# Reshaping a nanobody against a class IV adenylate cyclase

The target was a class IV adenylate cyclase from the DPANN group: MAIETEAKIKINEKEFKNLIKILGKPVFFFQENIIYRLNNGMVRVREENGERIITFKGKRRKSKFKSRSEIEFKTDSGADTLRCFFESFGLSKPFIYSKRRANFNFGKCVVSLDILKGKDYFIEVEGKKENIEKCLKMLGLEKNKIEKRSYPEILQNINS

The starting nanobody, numbered sequentially like the target, was: EVQLVESGGGLVQPGGSLRLSCAASGFTISDYDMAWFRQAPGKEREFVAESLSKDFGIYGASVVGRFTMSRDDSKNTVYLQMNSLRAEDTAVYYCAAFTSYGWTPYKKYWGQGTLVTVSS

This is the structural model for those sequences.
């Protein structure tokens, strides 16, 4: 089990275009996400690039950046089989969202440019805390507000 | 009621070009996310293209630089211009209209697809 630490920042269209100049030409892929909420975290079924990925994320830790435990694995199991599996646990009525993501290696971080709905642009910088801070400075984002909400919370307009 | 009808598929030689069309009825394309997907035999559905604005589209890695998506709001139609076609582009191409989020089930509409075969 690993700890995922990231900074998520909502960016406007001008910032998005400027970041592409710094990061290079993005290659976007389409990603569908099915979210089941748990008392102690969440489970996500993600489909991207012909792969199906199951992710558990634990309780959110209080910190400057988003930090939570994570267990993740790929599966060849079909979508209907997984739905029935989770329903057998009493997990029903998941939330579904899609996004477009492009990934970059930048500094010692993984940087993702995300497009949610329409022109809702986000950047995620994932790595160790000290490396995230350095990457944000290099990207000109050190003074931007850190978004603490998950994408499902943002899309549902939930204040966390 | 809601329909998406793809056309323009066919047999083409490698290096050739095709232009696909997707005519929408029962809704206005500006109210939805419009995208192209494709499915080759024995493979999972694959994202091909989405036009975010007249000057900005996103494309799958296998087609970037060769395919261009466009739209004509007055005809309620989206297009996929496919250039420099390769054998691996052989697939059924689907037009899709969807909202980006929702509780299950959420609205996602698919056309019946149009077959593109790239063969010498």
């Amino acid at each position: 089990m690993a700890i995922e630490t990231e900074a998520k920042i909502k960016i406007n269209e001008k910032e998005f275009k400027n970041l592409i100049k710094i990061l290079g030409k993005p290659v976007f892929f389409f990603q569908e996400n099915i979210i089941y909420r748990l008392n102690n975290g969440m489970v996500r079924v993600r489909e991207e690039n012909g792969e199906r990925i199951i992710t558990f994320k634990g309780k959110r830790r209080k910190s400057k950046f988003k930090s939570r435990s994570e267990i993740e694995f790929k599966t060849d199991s079909g979508a209907d089989t997984l739905r029935c599996f989770f329903e057998s646990f009493g997990l029903s009525k998941p939330f579904i969202y899609s996004k477009r993501r492009a990934n970059f290696n930048f500094g010692k971080c993984v940087v993702s440019l995300d497009i949610l709905k329409g022109k809702d642009y986000f950047i995620e910088v994932e790595g160790k805390k000290e490396n995230i801070e350095k990457c944000l400075k290099m990207l000109g984002l050190e003074k931007n507000k850190i978004e603490k909400r998950s994408y499902p919370e943002i899309l549902q307009n939930i204040n966390s | 009621e809601v329909q998406l009808v793809e056309s323009g598929g066919g047999l083409v030689q490698p290096g050739g070009s095709l232009r696909l069309s997707c005519a929408a009825s029962g809704f206005t394309i500006s109210d939805y996310d419009m995208a192209w997907f494709r499915q080759a035999p024995g493979k999972e559905r694959e994202f091909v293209a989405e036009s975010l604005s007249k000057d900005f589209g996103i494309y799958g890695a296998s087609v970037v630089g060769r395919f261009t998506m466009s739209r004509d709001d007055s005809k309620n139609t989206v297009y996929l211009q496919m250039n420099s076609l390769r054998a691996e582009d052989t697939a059924v191409y689907y037009c899709a209209a969807f909202t980006s989020y929702g509780w299950t089930p959420y609205k996602k509409y698919w056309g019946q697809g149009t077959l593109v075969t790239v063969s010498s």

Every structure and outcome here came from a model's prediction, and none from an experiment.

## Across the binding loops

We began in the binder's CDR3 with F98N, and predicted binding was far weaker. Phe98 had rested against Phe30 on a target strand, whereas with asparagine the model could not place the binder reliably. A small polar amide was probably a poor substitute for that ring-to-ring contact.

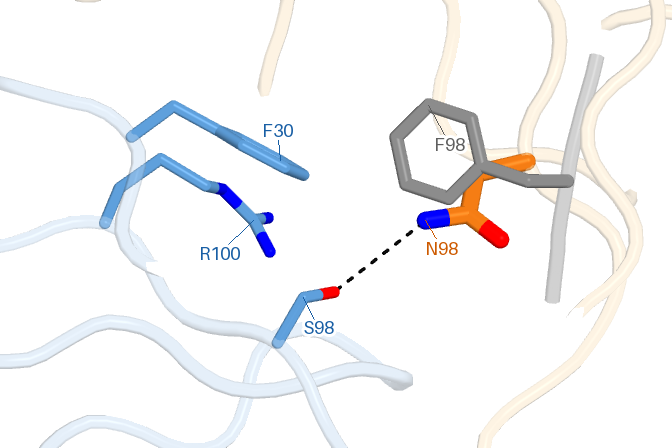
F98N beside target Phe30, Ser98 and Arg100, with the old side chain in gray, the new one in orange and the target's residues in blue. These views use one predicted model apiece and draw its polar contacts as dashes; the text goes by what most predictions agree on, which may be fewer bonds.

Y59W, in CDR2, was disfavored by the calculation. Both rings merely grazed target Phe28, so the larger one added nothing. Elsewhere, binder Ser100 lost a hydrogen bond to target Ser98, though the local contacts did not explain why.

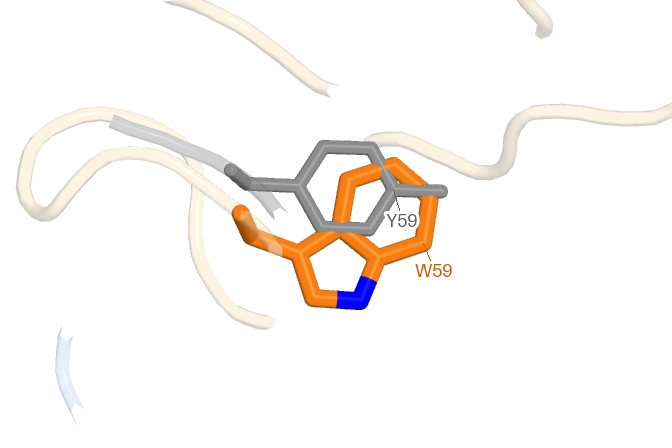
Y59W, with no target residue near enough to be drawn.

With S100G, in CDR3, predicted binding was weaker. Glycine kept the backbone-to-backbone hydrogen bond with target Ser98, but gave up serine's additional bond to that residue and its contact with target Lys117. Binder Phe56 also left target Ile115. Small as it was, the serine side chain appeared to be useful.

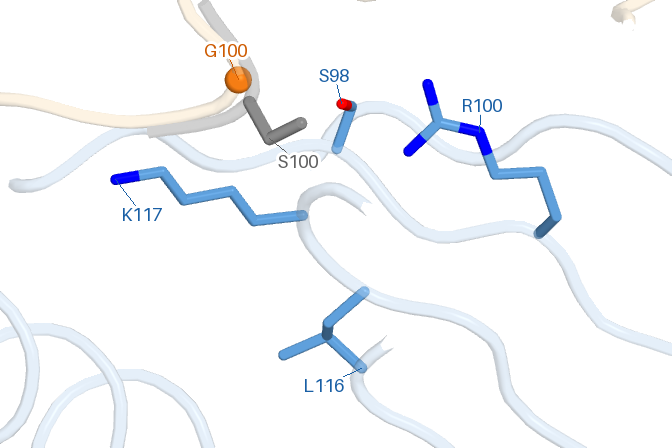
S100G among target Ser98, Arg100, Leu116 and Lys117.

K108Y, farther along CDR3, was disfavored too. It traded a salt bridge with target Glu32 for packing against target Phe30, and the binder shifted. New contacts formed elsewhere, but binder Ser100 lost its hydrogen bonds to target Ser98. The charge pair may have helped keep the loop in register.

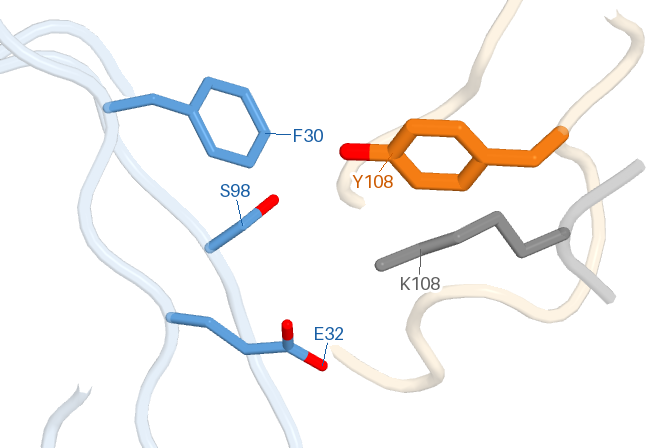
K108Y with target Phe30, Glu32 and Ser98.

## CDR2 and the patch around target Phe28

F56N made predicted binding much weaker. Binder Phe56 had lain against the target's helical Phe16 and strand residue Ile115, and the asparagine variant had no dependable pose. These oily neighbors offered an amide little, which suggested a need for a nonpolar side chain.

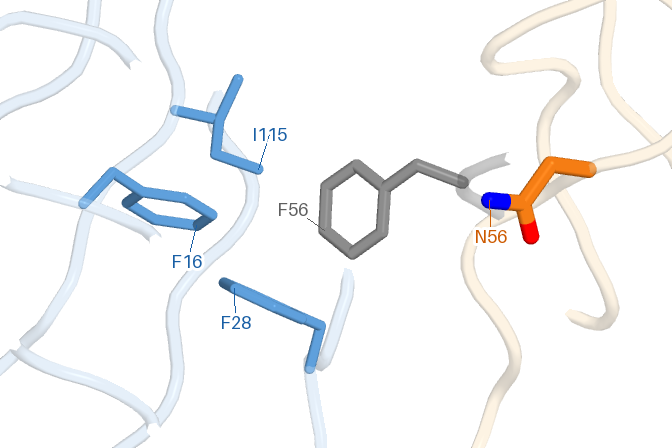
F56N laid onto the earlier design's pose, near target Phe16, Phe28 and Ile115.

F56L was favored by the calculation and became the incumbent, the design that later variants were built on and compared with. Leucine settled against target Phe28 instead of the ring's old partners. Meanwhile, binder Leu52 reached target Arg100, and binder Ile58 reached target Phe29. A smaller, still hydrophobic side chain seemed to let CDR2 seat more closely.

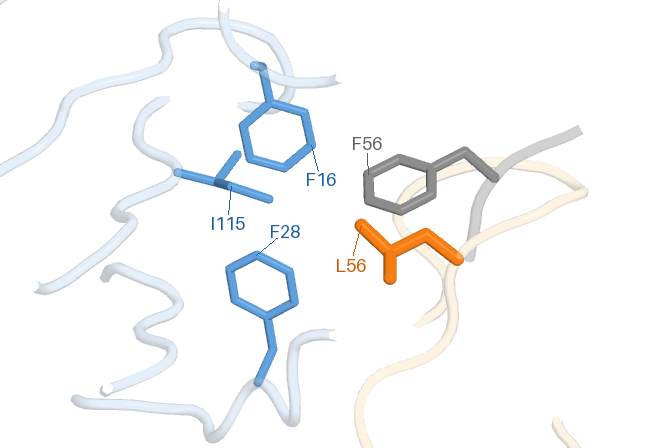
F56L with target Phe16, Phe28 and Ile115.

For E50Q, also in CDR2, predicted binding was far weaker. Glutamine still hydrogen-bonded to target Arg100, but could not reproduce glutamate's salt bridge. Binder Leu52 lost that arginine, Leu56 lost target Phe28, and a salt bridge from the binder's framework Glu44 to target Arg52 disappeared. Since the two side chains were nearly the same size, charge was the likely cause.

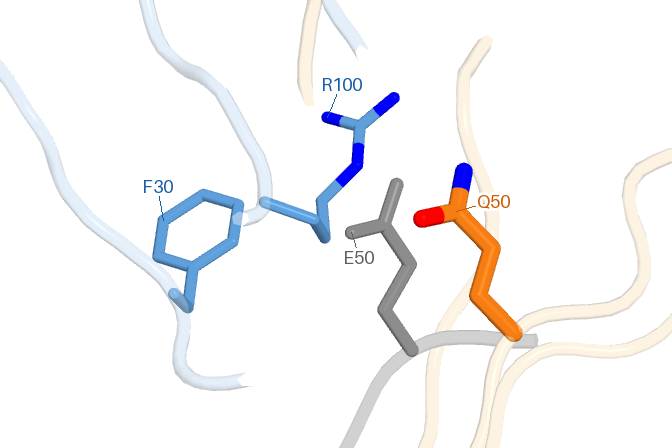
E50Q beside target Phe30 and Arg100.

The calculation disfavored L56I. Where leucine had nestled against target Phe28, its isomer only brushed target Glu13 and Tyr121, and binder Leu52 again lost target Arg100. Being hydrophobic was apparently not enough: branching next to the backbone may have directed the side chain away from the patch.

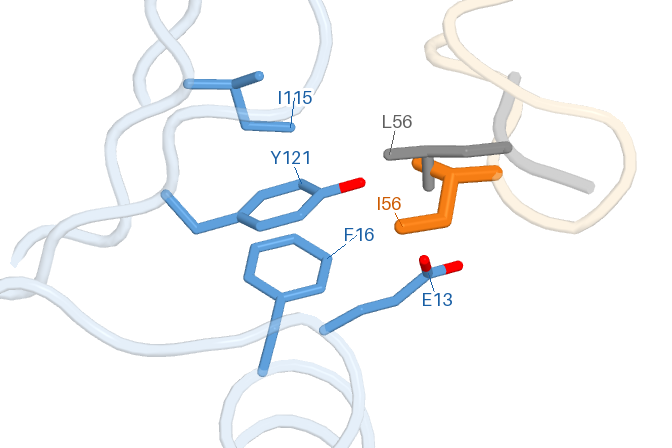
L56I with the old binder laid onto the new pose, near target Glu13, Phe16, Ile115 and Tyr121.

## Along the target's strands

Back in CDR3, S100D was strongly disfavored. Binder Ser100 had touched target Lys117, so we might have expected an acid to form a salt bridge, yet no trustworthy pose emerged. Taken with the glycine variant, this suggested a spot suited to a small, neutral, polar side chain.

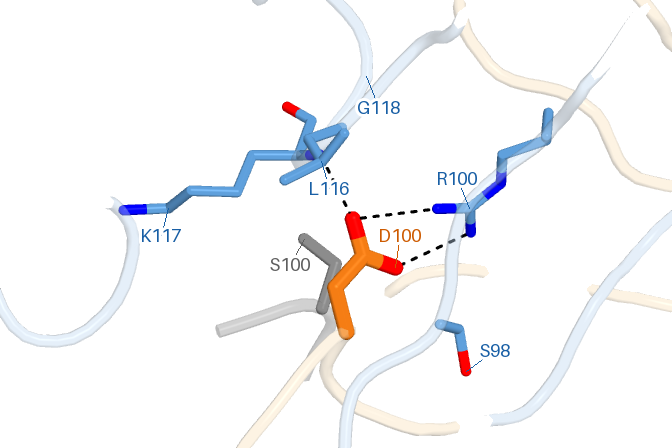
S100D with target Ser98, Arg100, Lys117 and Gly118.

L52A, in CDR2, weakened predicted binding. Leucine had covered target Arg100 and Ile115, while alanine scarcely reached target Ile115 and Gly118. Other contacts appeared, including binder Leu56 against target Phe16, but they apparently did not make up for the missing nonpolar bulk.

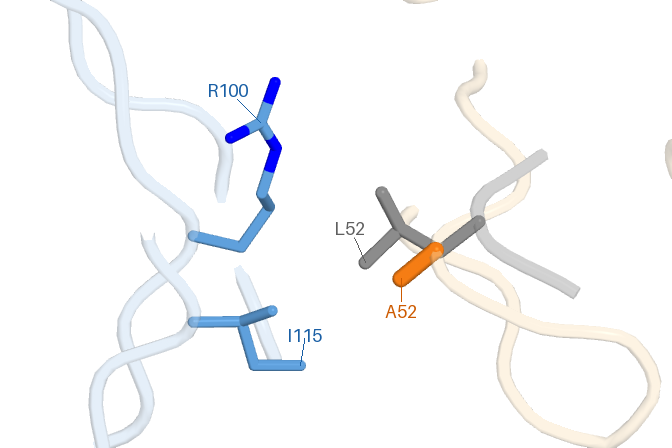
L52A beside target Arg100 and Ile115.

## CDR3 and the target's helix and loop

With G102I, predicted binding was weaker. Binder Gly102 had only skimmed target Phe95, Ile96 and Leu155, and isoleucine made fuller contact with the target's helical Leu155 and Gln156. But the binder moved, separating its Glu44 from target Arg52 and its Leu52 from target Arg100. The local gain seemed to cost too much elsewhere.

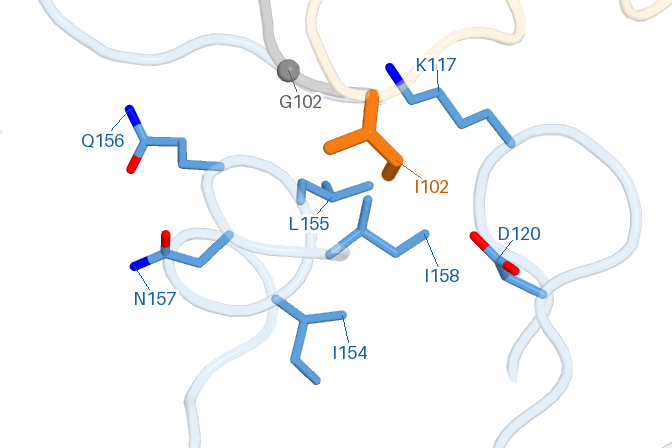
G102I with the old binder laid onto the new pose, near target Lys117, Ile154, Leu155 and Gln156.

T104A gave stronger predicted binding, and this CDR3 variant took over as the incumbent, carrying F56L/T104A. Threonine had touched the target in the starting design but had no consistent contact in the F56L variant. Alanine tucked against the target's loop at Lys93 and Pro94 and restored a backbone hydrogen bond with Pro94. Removing the branch probably let the backbones approach.

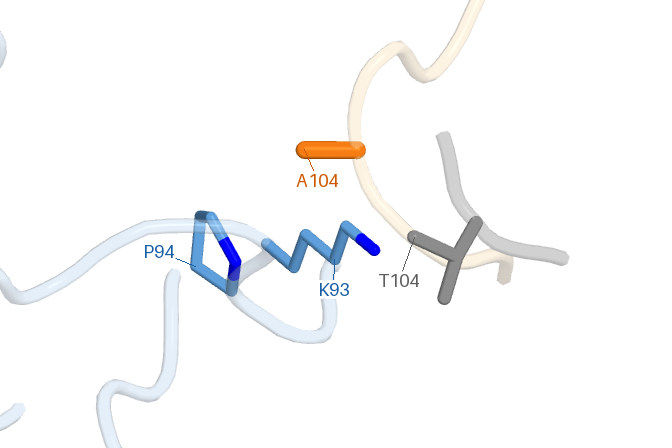
T104A with the old binder laid onto the new pose, beside target Lys93 and Pro94.

## The aromatic surfaces

I58F, in CDR2, was heavily disfavored by the calculation. Isoleucine had fitted among target Phe28, Phe29, Phe30 and Arg100, but with phenylalanine the model found no convincing arrangement. Aromatic neighbors did not guarantee room for another ring, and crowding was a plausible explanation.

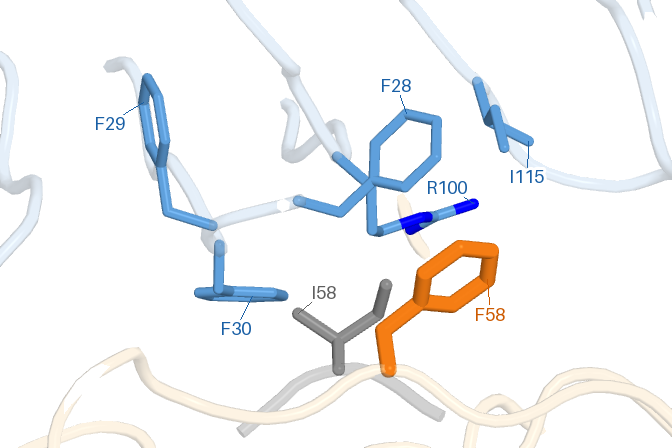
I58F among target Phe28, Phe29, Phe30 and Arg100.

Y101T left predicted binding much weaker. This CDR3 tyrosine had spanned target Phe95, Tyr97, Lys117 and Leu155, whereas threonine made only glancing contact with Lys117 and Leu155. The pose shifted, and CDR2 lost some of its packing. Although binder Tyr106 gained a hydrogen bond to target Glu32, the broad ring at 101 looked hard to replace.

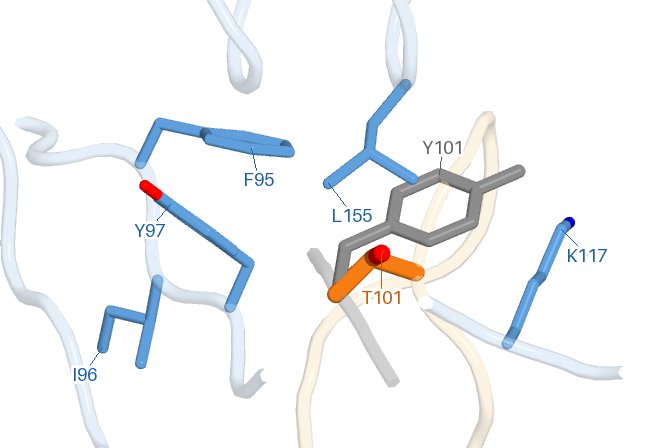
Y101T with target Phe95, Tyr97, Lys117 and Leu155.

I58A was favored, and the incumbent became F56L/I58A/T104A. Of isoleucine's target partners, alanine kept only Phe28, and binder Leu52 lost target Ile115. In exchange, binder Tyr59 formed a backbone-to-backbone hydrogen bond with target Phe28, and binder Leu56 gained target Phe16. Less bulk here seemed to allow a better fit for the rest of CDR2.

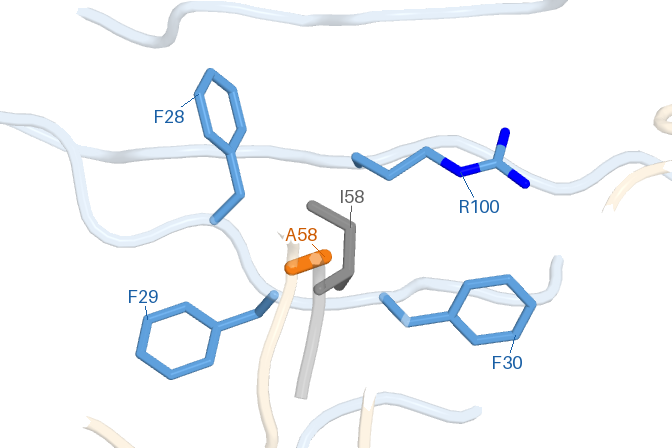
I58A among target Phe28, Phe29, Phe30 and Arg100.

After A58L, predicted binding was far weaker. Leucine touched target Arg100 as well as Phe28, but binder Tyr59 lost its backbone bond, and Leu56 lost both of its target phenylalanines. With alanine preferred to isoleucine, and both leucine and phenylalanine faring poorly, larger side chains at 58 appeared to prop the loop away from the target.

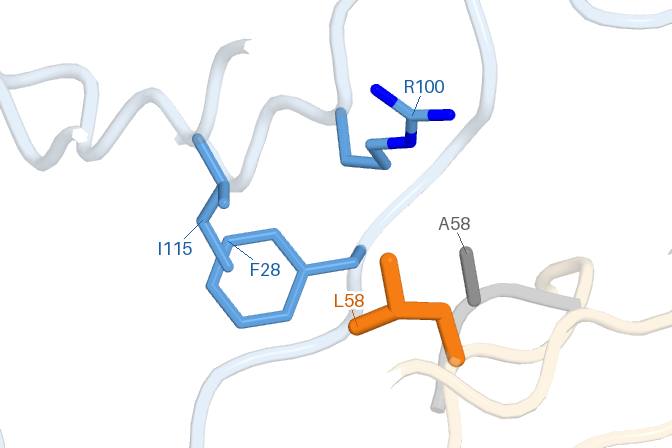
A58L beside target Phe28, Arg100 and Ile115.

Next door, G57F was strongly disfavored. Binder Gly57 had made only faint contact with target Phe28, and the variant could not be positioned with confidence. The contacts did not account for this, though CDR2 may have needed a backbone shape that glycine adopts easily.

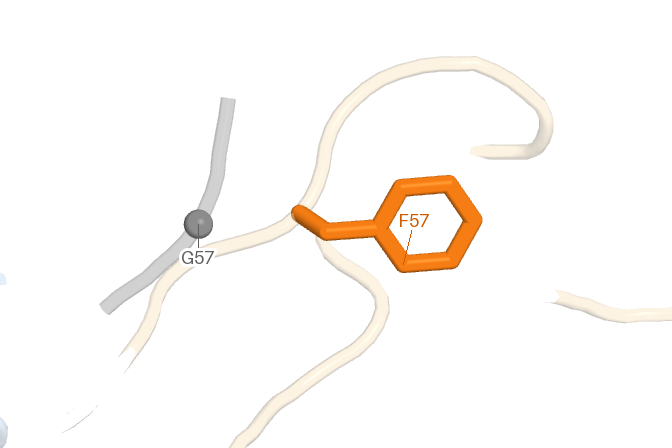
G57F, with no target residue within drawing distance.

Y106N, in CDR3, made predicted binding much weaker. Asparagine still touched target Ile96, as tyrosine had, and the loss appeared instead between binder Ala104 and target Lys93. That hardly explained so large a change, but the ring may have covered the isoleucine better or braced the loop.

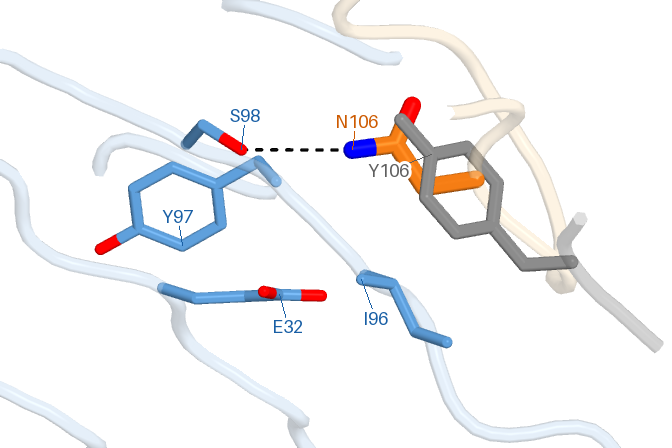
Y106N with target Glu32, Ile96, Tyr97 and Ser98.

## The interface as a whole

The best design was F56L/I58A/T104A, with a confidently modelled interface and far stronger predicted binding than the starting nanobody. Each retained replacement had made a side chain smaller.

Its sequence was: EVQLVESGGGLVQPGGSLRLSCAASGFTISDYDMAWFRQAPGKEREFVAESLSKDLGAYGASVVGRFTMSRDDSKNTVYLQMNSLRAEDTAVYYCAAFTSYGWAPYKKYWGQGTLVTVSS

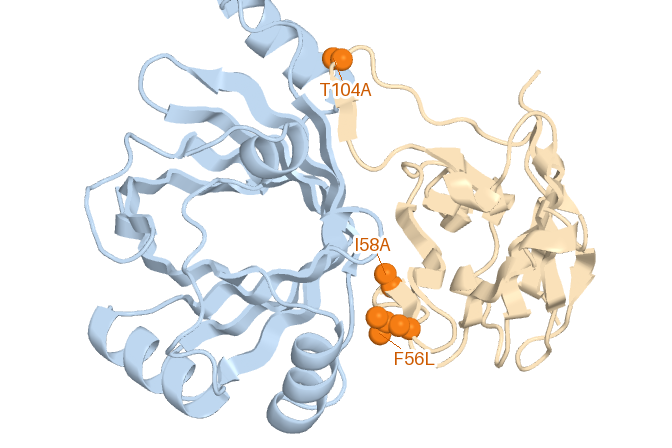
The final complex, with the target in pale blue, the binder in pale orange and the side chains that differ from the start as orange spheres.

So what did this target want? The predictions favored aromatic rings at binder positions 98, 101 and 106: phenylalanine on target Phe30, tyrosine between target Phe95, Tyr97, Lys117 and Leu155, and tyrosine on target Ile96. They also favored an acid at binder 50, facing target Arg100, and lysine at binder 108, facing target Glu32. Binder Asp33 and Glu44 formed further salt bridges, and Phe47 and Trp103 added packing, but these were never varied.

Around those anchors, the calculation preferred side chains that let the backbones meet. In CDR3, binder Ser100, Gly102 and Ala104 hydrogen-bonded to target Ser98, Ile96 and Pro94, respectively. In CDR2, leucines at 52 and 56 covered the patch around target Phe28, while Gly57 and Ala58 seemed to leave room for Tyr59's backbone bond.

The predictions argued against replacing the anchoring rings with small polar residues, removing the charges at binder 50 and 108, or giving up the serine at 100. They also disfavored asparagine or isoleucine at binder 56, trimming 52, and adding bulk at 57, 58, 59 or 102. On this surface, they favored a close fit of the whole loop over extra contact from a single side chain.